Engineer: Which surface of the target does this binder cover? The target is eukaryotic translation initiation factor 5A from Symbiodiniaceae, possibly a single domain of it, and the design is a 67-residue minibinder.

Target sequence: MQRNLDNEMDFERTDAGASQTYQQQAGTIKKGSYVMLKGHPCKIMEVTTFSPGKHGHAKAHMVGLDIFTGKKYEETSQTSHNMDVPVVTKTEYPLMNLNADTGAVSLLRDNGELKIDLNLPAAPAGKPTEDDAKLQADILRAFAKDLLITLNVIAACGMEKVISFSATD

Starting binder: SREREVNKDLRKIFQFLFNGENSDDDLDELEKAIKELLKEIKDDKDFKPEVIALKAFLEEVKELKKQ

Computed backbone of the complex, before any changes:
């Protein structure tokens, strides 16, 4: 009964959502778009194209920040080669409830269901940054004032993060 | 604005239903509040998600009152 404890567990723990990325030529990638760099979903901050020597293929050097952690990644690729581009969605949700002790938020989906799987600070890939802590504090203050709050949530590669909010009286 | 007032009321209903203790009197008050808000917005396309959520909350209150 002790045959498969290792390999099968790995498959169950993988975020293997179908079609989380698509392919695009490196030469078409621009600043502000999203690309998988070193296996991380990144927003591109800089693209430099160059040709090494007379006979070398054109290359693109890309610098990006991980959407969820803010860490910098870099990669160079021939402009004719494909790179993986993550499917990224940004969604606004009205905030229905915020548990100040746990950071759990209840958000209203467009279909009327409640989204309850997120917490503040929303740092799914690491420890909260100072920016994450500030965002949480600002949301808590707005919630305590009974303001109408909308959370902006970014999603990619099976991960989600609250990245900003708006509040109106 | 009407949108702000509806969303504020919806949040209060949610918080009472899911965060509070619910005596029989609390459930009666909550049911009345839900029905009043639904009557106001049920045919307004701008509040379709809110109407769906309120109907679900109403069913939850009714189930709790049966216990």
């Amino acid at each position: 009964m002790q045959r498969n404890l290792d390999n099968e567990m790995d498959f169950e723990r993988t975020d293997a959502g179908a079609s989380q990325t698509y392919q695009q030529q490196a030469g078409t990638i621009k600043k502000g778009s999203y690309v998988m760099l070193k296996g991380h979903p990144c927003k591109i901050m800089e693209v430099t194209t160059f040709s090494p020597g007379k006979h070398g293929h054109a290359k693109a050097h890309m610098v990006g920040l991980d959407i969820f952690t803010g860490k910098k990644y870099e990669e160079t690729s021939q402009t004719s080669h494909n790179m993986d581009v993550p499917v990224v969605t940004k969604t606004e949700y009205p905030l229905m409830n915020l548990n100040a002790d746990t950071g759990a938020v209840s958000l209203l989906r467009d279909n009327g269901e409640l989204k309850i799987d997120l917490n503040l600070p929303a740092a799914p890939a690491g420890k909260p940054t100072e920016d994450d802590a500030k965002l949480q504090a600002d949301i808590l203050r707005a919630f305590a004032k009974d303001l109408l709050i909308t959370l902006n949530v970014i999603a990619a590669c099976g991960m989600e993060k609250v990245i900003s909010f708006s509040a109106t009286d | 604005s009407r949108e702000r007032e509806v969303n504020k009321d919806l949040r209060k209903i949610f918080q009472f239903l899911f965060n509070g203790e619910n005596s029989d009197d609390d459930l009666d008050e909550l049911e009345k509040a839900i029905k009043e808000l639904l009557k106001e917005i049920k045919d307004d396309k701008d509040f379709k998600p809110e109407v769906i959520a309120l109907k679900a909350f109403l069913e939850e209150v009714k189930e709790l009152k049966k216990q």

Analyst: It covers a largely nonpolar patch of strands, including the target's Met96, Leu108, Leu114 and Leu148, bordered by polar groups such as Asn97 and Asp146. The binder's first helix lies across this patch, and its third reaches the loop around the target's Asp110. Target residues here are numbered 94 and up, so lower numbers belong to the binder. All structures and binding outcomes we discuss are computed, not measured.

Engineer: Each trial mutates the template, meaning the best design so far. What does E50I do to the starting design?

Analyst: It is predicted to weaken binding. Glu50, on the third helix, rests against the target's Leu108. Isoleucine might seem a natural partner for leucine, but the variant has no reliable bound pose, so contacts cannot explain the result. Glu50 stays.

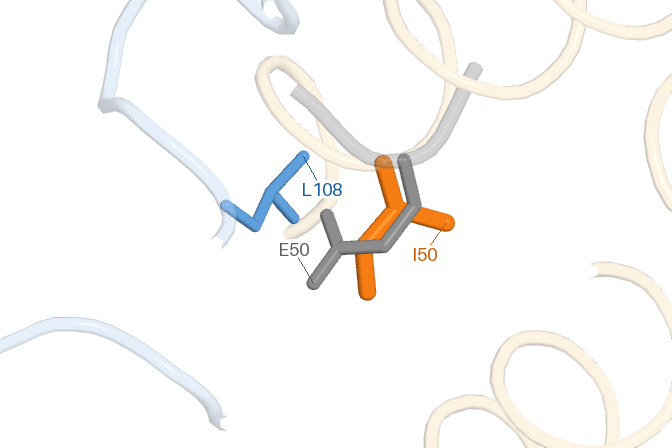
E50I near the target's Leu108, with the old side chain gray, the new one orange and target residues blue. Throughout, dashed lines are the polar contacts of just the one model drawn; the text goes by what most predictions agree on, which may be fewer bonds.

Engineer: What about R11N together with P49E?

Analyst: Predicted affinity falls. In the template, Arg11 on the first helix lies against Met96, hydrogen-bonds to the backbone of Asp146 and Leu147, and forms a salt bridge with Asp146. Pro49, on the third helix, touches Asp110. Asparagine is shorter than arginine and uncharged, while glutamate could repel Asp110. Either might matter, but the complex cannot be placed with confidence, and both mutations are dropped.

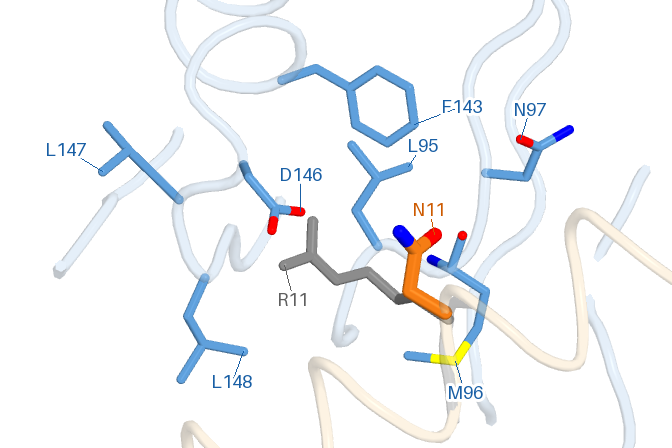
R11N, laid onto the earlier design's pose, near the target's Met96, Asp146 and Leu147.

Engineer: And N7M, on the first helix?

Analyst: It is predicted to strengthen binding greatly. Asn7 lies against Leu148; methionine keeps that contact and also reaches Pro94. A flexible, nonpolar chain probably suits these hydrophobic neighbors better than a short amide. The gain comes even though Arg4 loses its hydrogen bond to the Asp169 backbone, Gln15 stops packing against Asn97, and Glu50 eases off Leu108. This variant becomes the template.

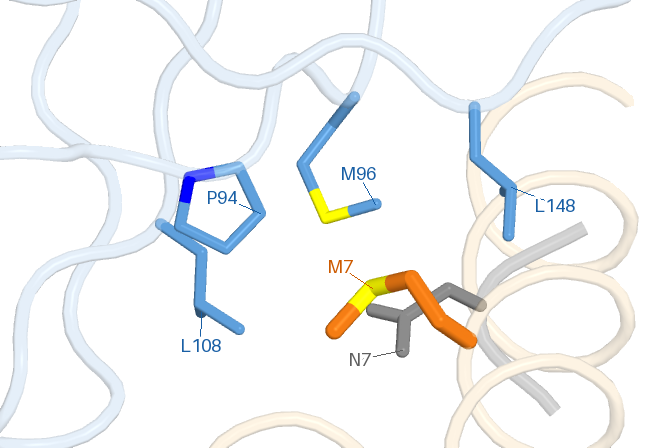
N7M with the target's Pro94, Met96, Leu108 and Leu148.

Engineer: How does R11W fare on that template?

Analyst: It is expected to hurt. Tryptophan keeps the Met96 contact and spreads onto Phe143 and Leu148, but gives up arginine's salt bridge to Asp146 and its hydrogen bonds to the Asp146 and Leu147 backbone. The binder's Phe14 also loses touch with Leu114. Added nonpolar contact apparently cannot repay those losses, so Arg11 remains.

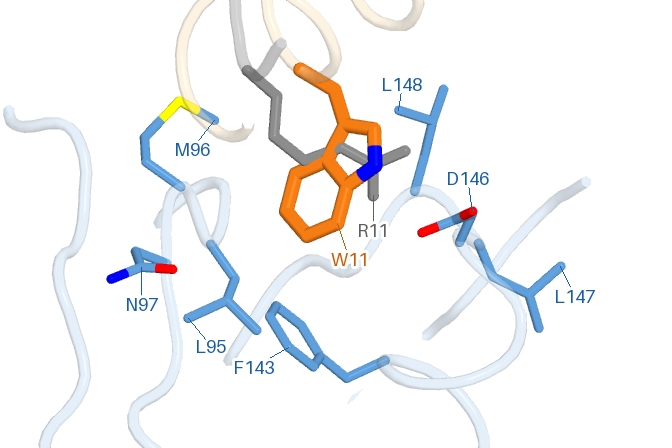
R11W among the target's Met96, Phe143, Asp146, Leu147 and Leu148.

Engineer: The next trial pairs R4Y with E50A. What happens?

Analyst: The pair is computed to be unfavorable. Near the start of the first helix, tyrosine keeps Arg4's contact with Leu148 and adds Asp169, while position 50 only grazes Leu108 as either glutamate or alanine. Arg11 gains contact with Phe143, and Phe57 with Leu114, but Lys8 loses a hydrogen bond it makes to the Asp169 backbone in the template. That loss may contribute, though neither mutation can be singled out. Neither is kept.

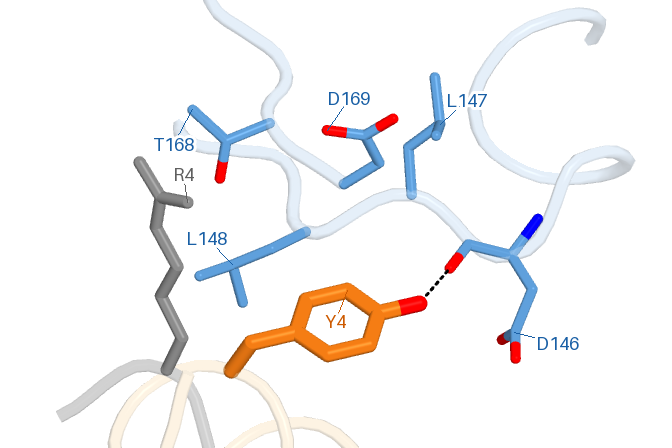
R4Y beside the target's Leu148, Thr168 and Asp169.

Engineer: What about I52A with A53I, neighbors on the third helix?

Analyst: Predicted affinity is about the same. Ile52 sits against Asn111 and Gly112, which alanine merely brushes. Position 53 goes the other way, from skimming Leu108 and Gly112 to packing against both and Leu114. Gln15 also loses a hydrogen bond to the Met96 backbone. Moving the bulk one position along may simply trade one patch of contact for another. The template is unchanged.

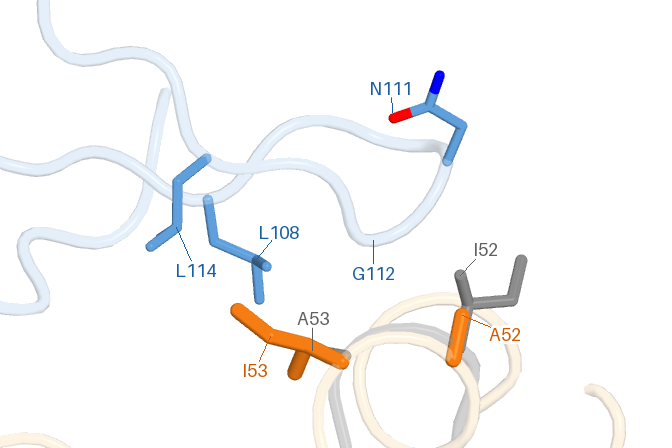
I52A and A53I facing the target's Leu108, Asn111, Gly112 and Leu114.

Engineer: What does N19A do?

Analyst: It is computed to be roughly neutral. Asn19, on the first helix, hydrogen-bonds to Asn97, whereas alanine makes no lasting contact with the target. Meanwhile Gln15 settles against Asn97. That may compensate, or the bond may be worth little because water can satisfy the same groups. With no clear gain, Asn19 stays.

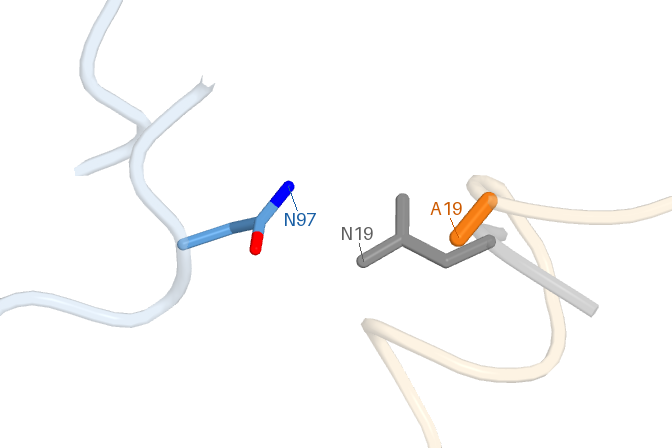
N19A near the target's Asn97.

Engineer: And K8R combined with E59K?

Analyst: Together they are expected to help. Arg8, on the first helix, does what Lys8 does, lying against Leu148 and hydrogen-bonding to the Asp169 backbone. Position 59, on the third helix, has no persistent target contact before or after. Arg4 gains contact with Thr168. The higher positive charge might suit the target's aspartates, but the contacts explain little, and credit cannot be divided. Both mutations enter the template.

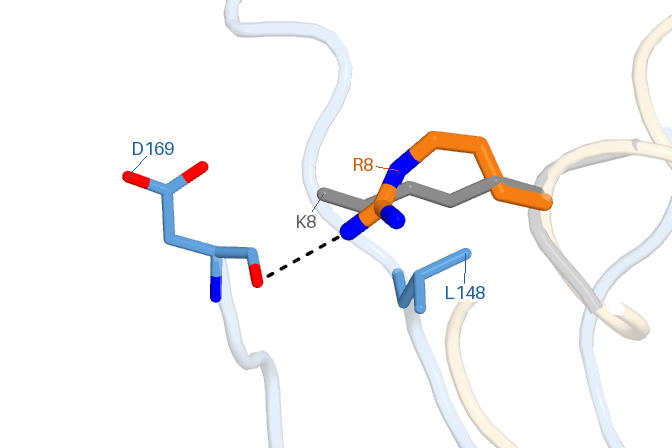
K8R with the target's Leu148 and Asp169.

Engineer: Back at position 7, what is the outcome of M7Y?

Analyst: Predicted affinity falls sharply. Tyrosine gives up methionine's contact with Pro94, lies against Leu95 and Leu148, and hydrogen-bonds to the Leu95 backbone. Elsewhere, Arg11 picks up Phe143 and Glu50 picks up Leu108, but hydrogen bonds disappear between Arg11 and the Asp146 backbone, Gln15 and the Met96 backbone, and Asn19 and Asn97. The rigid ring seems to shift the first helix at the expense of its polar contacts. Met7 is retained.

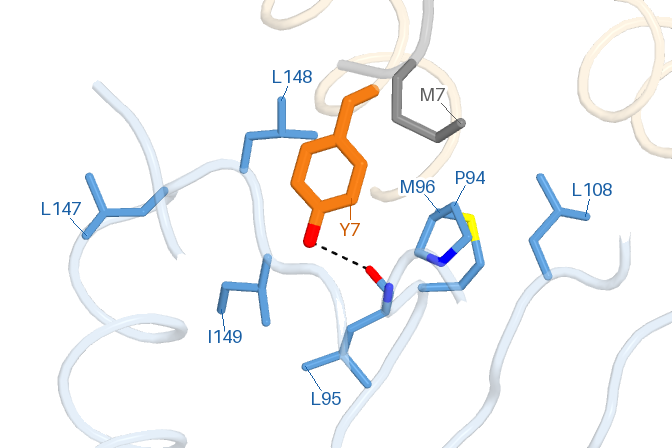
M7Y among the target's Pro94, Leu95, Met96 and Leu148.

Engineer: How about R8Q with P49Y?

Analyst: This pair is predicted to weaken binding severely. The template has Arg8 against Leu148 and bonded to the Asp169 backbone, with Pro49 against Asp110. Glutamine removes a positive charge and shortens the side chain, while tyrosine puts a large ring in place of compact proline. No dependable pose emerges to show which matters, and neither is carried forward.

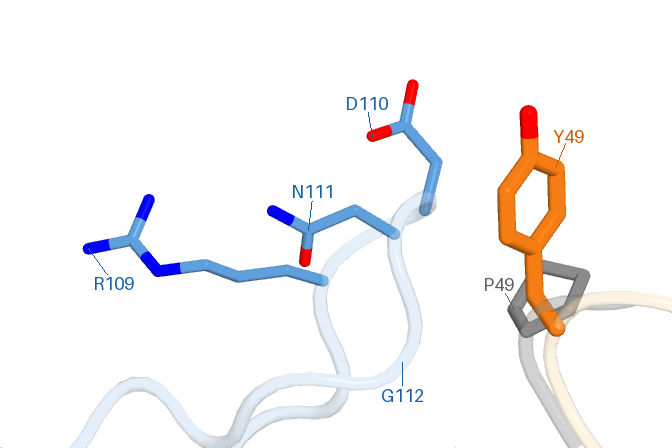
P49Y by the target's Arg109, Asp110, Asn111 and Gly112.

Engineer: What does M7I give?

Analyst: It is computed to be unfavorable. Isoleucine touches Pro94 just as methionine does, so the contacts offer no explanation. Taken with the asparagine and tyrosine results, it suggests that shape matters here as well as hydrophobicity: methionine's unbranched chain may fit where a stiffer, branched one does less well. The template keeps Met7.

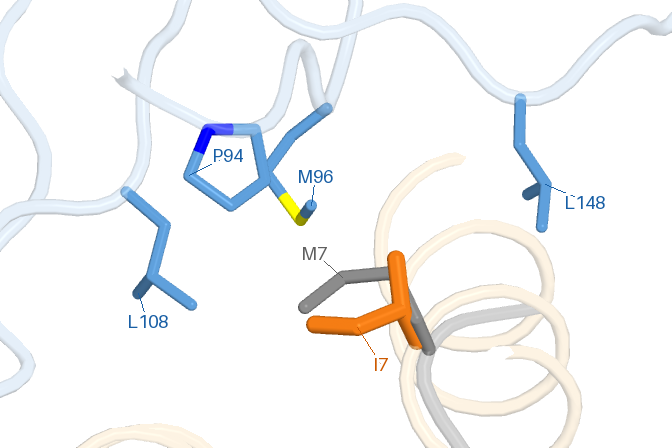
M7I with the target's Pro94, Met96, Leu108 and Leu148.

Engineer: And R11L?

Analyst: Predicted affinity drops. Leucine holds on to Met96 but can make neither the salt bridge with Asp146 nor the backbone hydrogen bonds to Asp146 and Leu147. Phe14 also loses Ser106, and Asn19 its bond to Asn97. As with tryptophan, the likely lesson is that this site needs arginine's charged, hydrogen-bonding tip as well as its nonpolar stem. Arg11 stays.

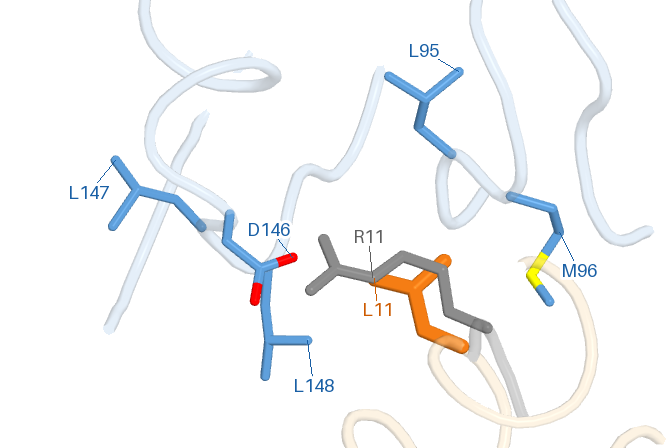
R11L near the target's Met96, Asp146 and Leu147.

Engineer: One turn along that helix, what does Q15L do?

Analyst: It is expected to hurt. Gln15 hydrogen-bonds to the Met96 backbone, which a leucine side chain cannot do. Leucine leans on Asn97 instead, and Arg11 loses its packing against Asp146. A polar side chain probably suits this stretch of accessible backbone better, so the template keeps glutamine.

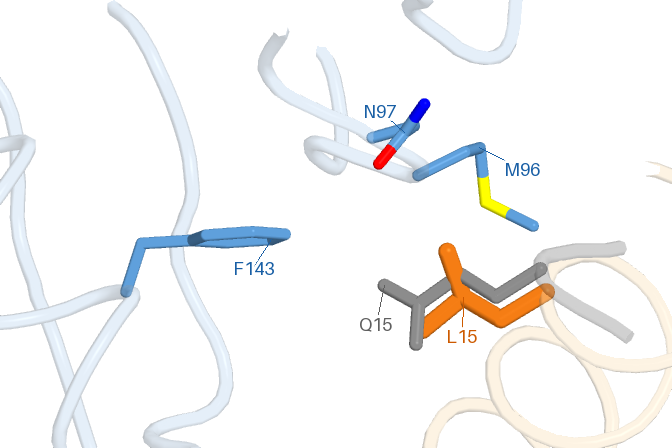
Q15L beside the target's Met96, Asn97 and Phe143.

Engineer: What happens with F57R, on the third helix?

Analyst: It is predicted to weaken binding. Phenylalanine and arginine both only brush Leu114, so the visible changes lie elsewhere. Phe14 loses Asn97 and Ser106, and Arg4 loses Thr168, although Phe18 gains Asn97 and Glu50 gains Leu108. Phe57 may help hold the binder's helices in position, a role that suits a charged residue poorly. The mutation is dropped.

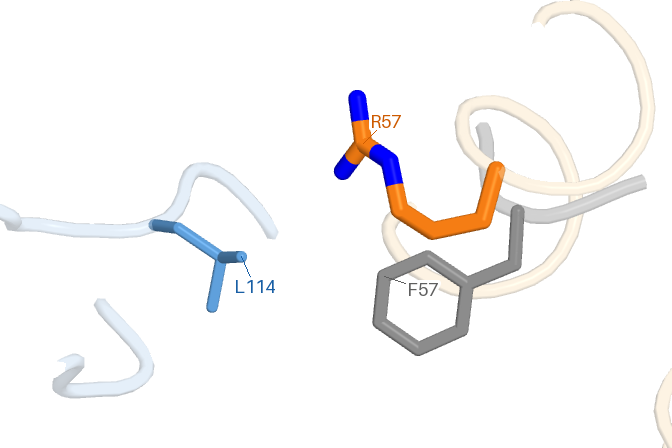
F57R near the target's Leu114.

Engineer: And L10K?

Analyst: It is computed to be strongly unfavorable. Leu10, on the first helix, nestles against Met96, and with lysine there the binder has no trustworthy placement on the target. A plausible reason is the cost of taking a charged group out of water and into a nonpolar patch. Leu10 remains.

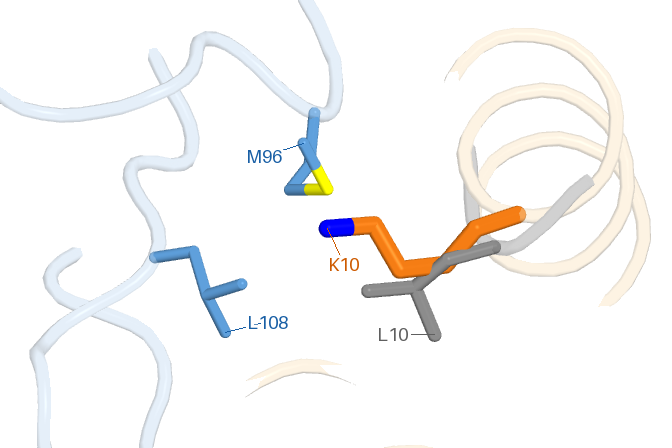
L10K with the target's Met96 and Leu108.

Engineer: What does F14Y do?

Analyst: Predicted affinity rises. Phe14, on the first helix, lies against Met96, Asn97, Ser106 and Leu114. Tyrosine preserves all of that and adds a hydrogen bond to Ser106, though Arg11 loses its packing against Asp146. The likely benefit is that the ring keeps its seat while the hydroxyl finds a polar partner already within reach. This becomes the template.

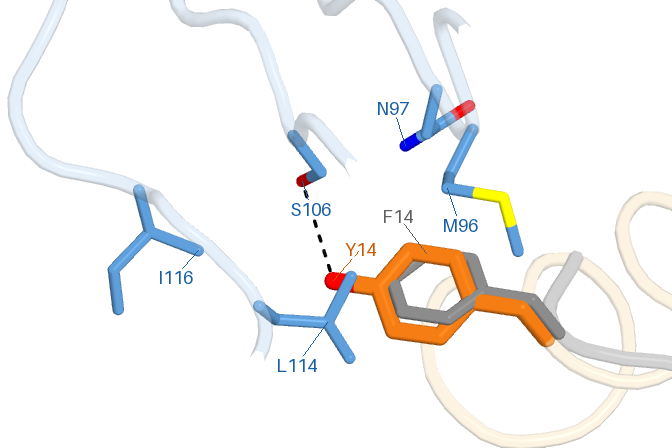
F14Y among the target's Met96, Asn97, Ser106 and Leu114.

Engineer: How does L10F fare?

Analyst: It is expected to hurt. Phenylalanine keeps leucine's contact with Met96 and extends to Leu108, which Pro49 and Glu50 now touch as well. The added contacts do not explain the decline; perhaps the ring is too bulky to fit comfortably. Together with the lysine result, this points to a nonpolar side chain of moderate size. Leu10 is kept.

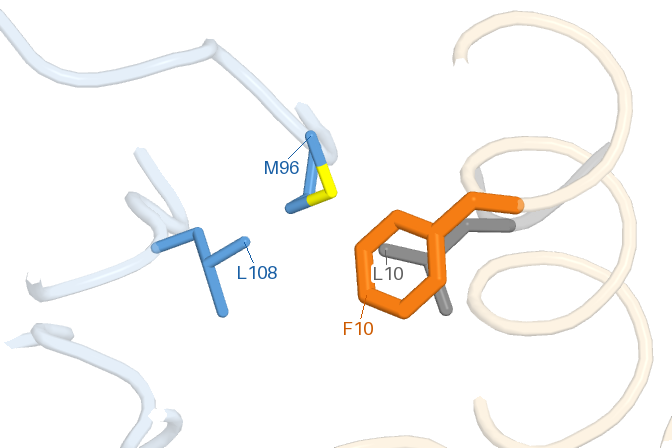
L10F beside the target's Met96 and Leu108.

Engineer: Which design is best overall?

Analyst: The template carrying N7M, K8R, E59K and F14Y. It is predicted to bind far more strongly than the starting design, and its interface is modelled with confidence.

Final binder: SREREVMRDLRKIYQFLFNGENSDDDLDELEKAIKELLKEIKDDKDFKPEVIALKAFLKEVKELKKQ

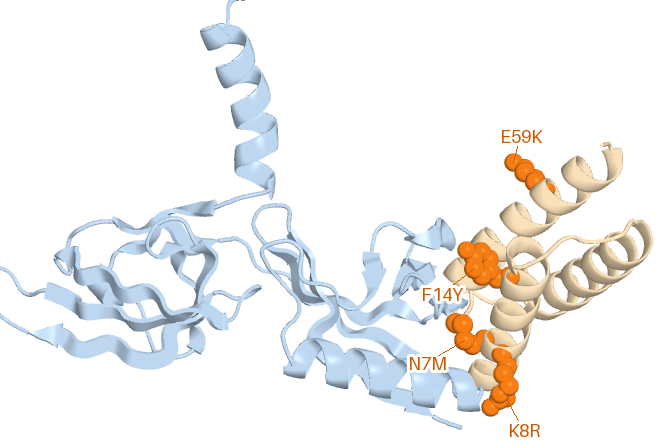
The whole final complex, with the target pale blue, the binder pale orange and the side chains that differ from the start as orange spheres.

Engineer: So what does this target want from a binder?

Analyst: The predictions favor an interface carried mainly by the first helix. Its nonpolar part is flexible Met7 against the target's Pro94 and Leu148, medium-sized Leu10 against Met96, and Tyr14, whose ring covers Met96 and Leu114 while its hydroxyl meets Ser106. Its polar part is Arg11, engaging Asp146 and the neighboring backbone, and Gln15, bonding to the Met96 backbone. Arg4 and Arg8 cover Leu148, with Arg8 bonding to the Asp169 backbone, although Arg8 is favored only as a pair with Lys59.

On the third helix, the predictions favor keeping Glu50 and Phe57. Pro49 is never changed alone, so its importance is uncertain, while positions 52 and 53 tolerate a swap and Asn19 appears dispensable. They disfavor tyrosine or isoleucine at position 7, lysine or phenylalanine at 10, and nonpolar replacements at 11 or 15. Extra contact is expected to help only if the new side chain fits its site and preserves the main polar anchors.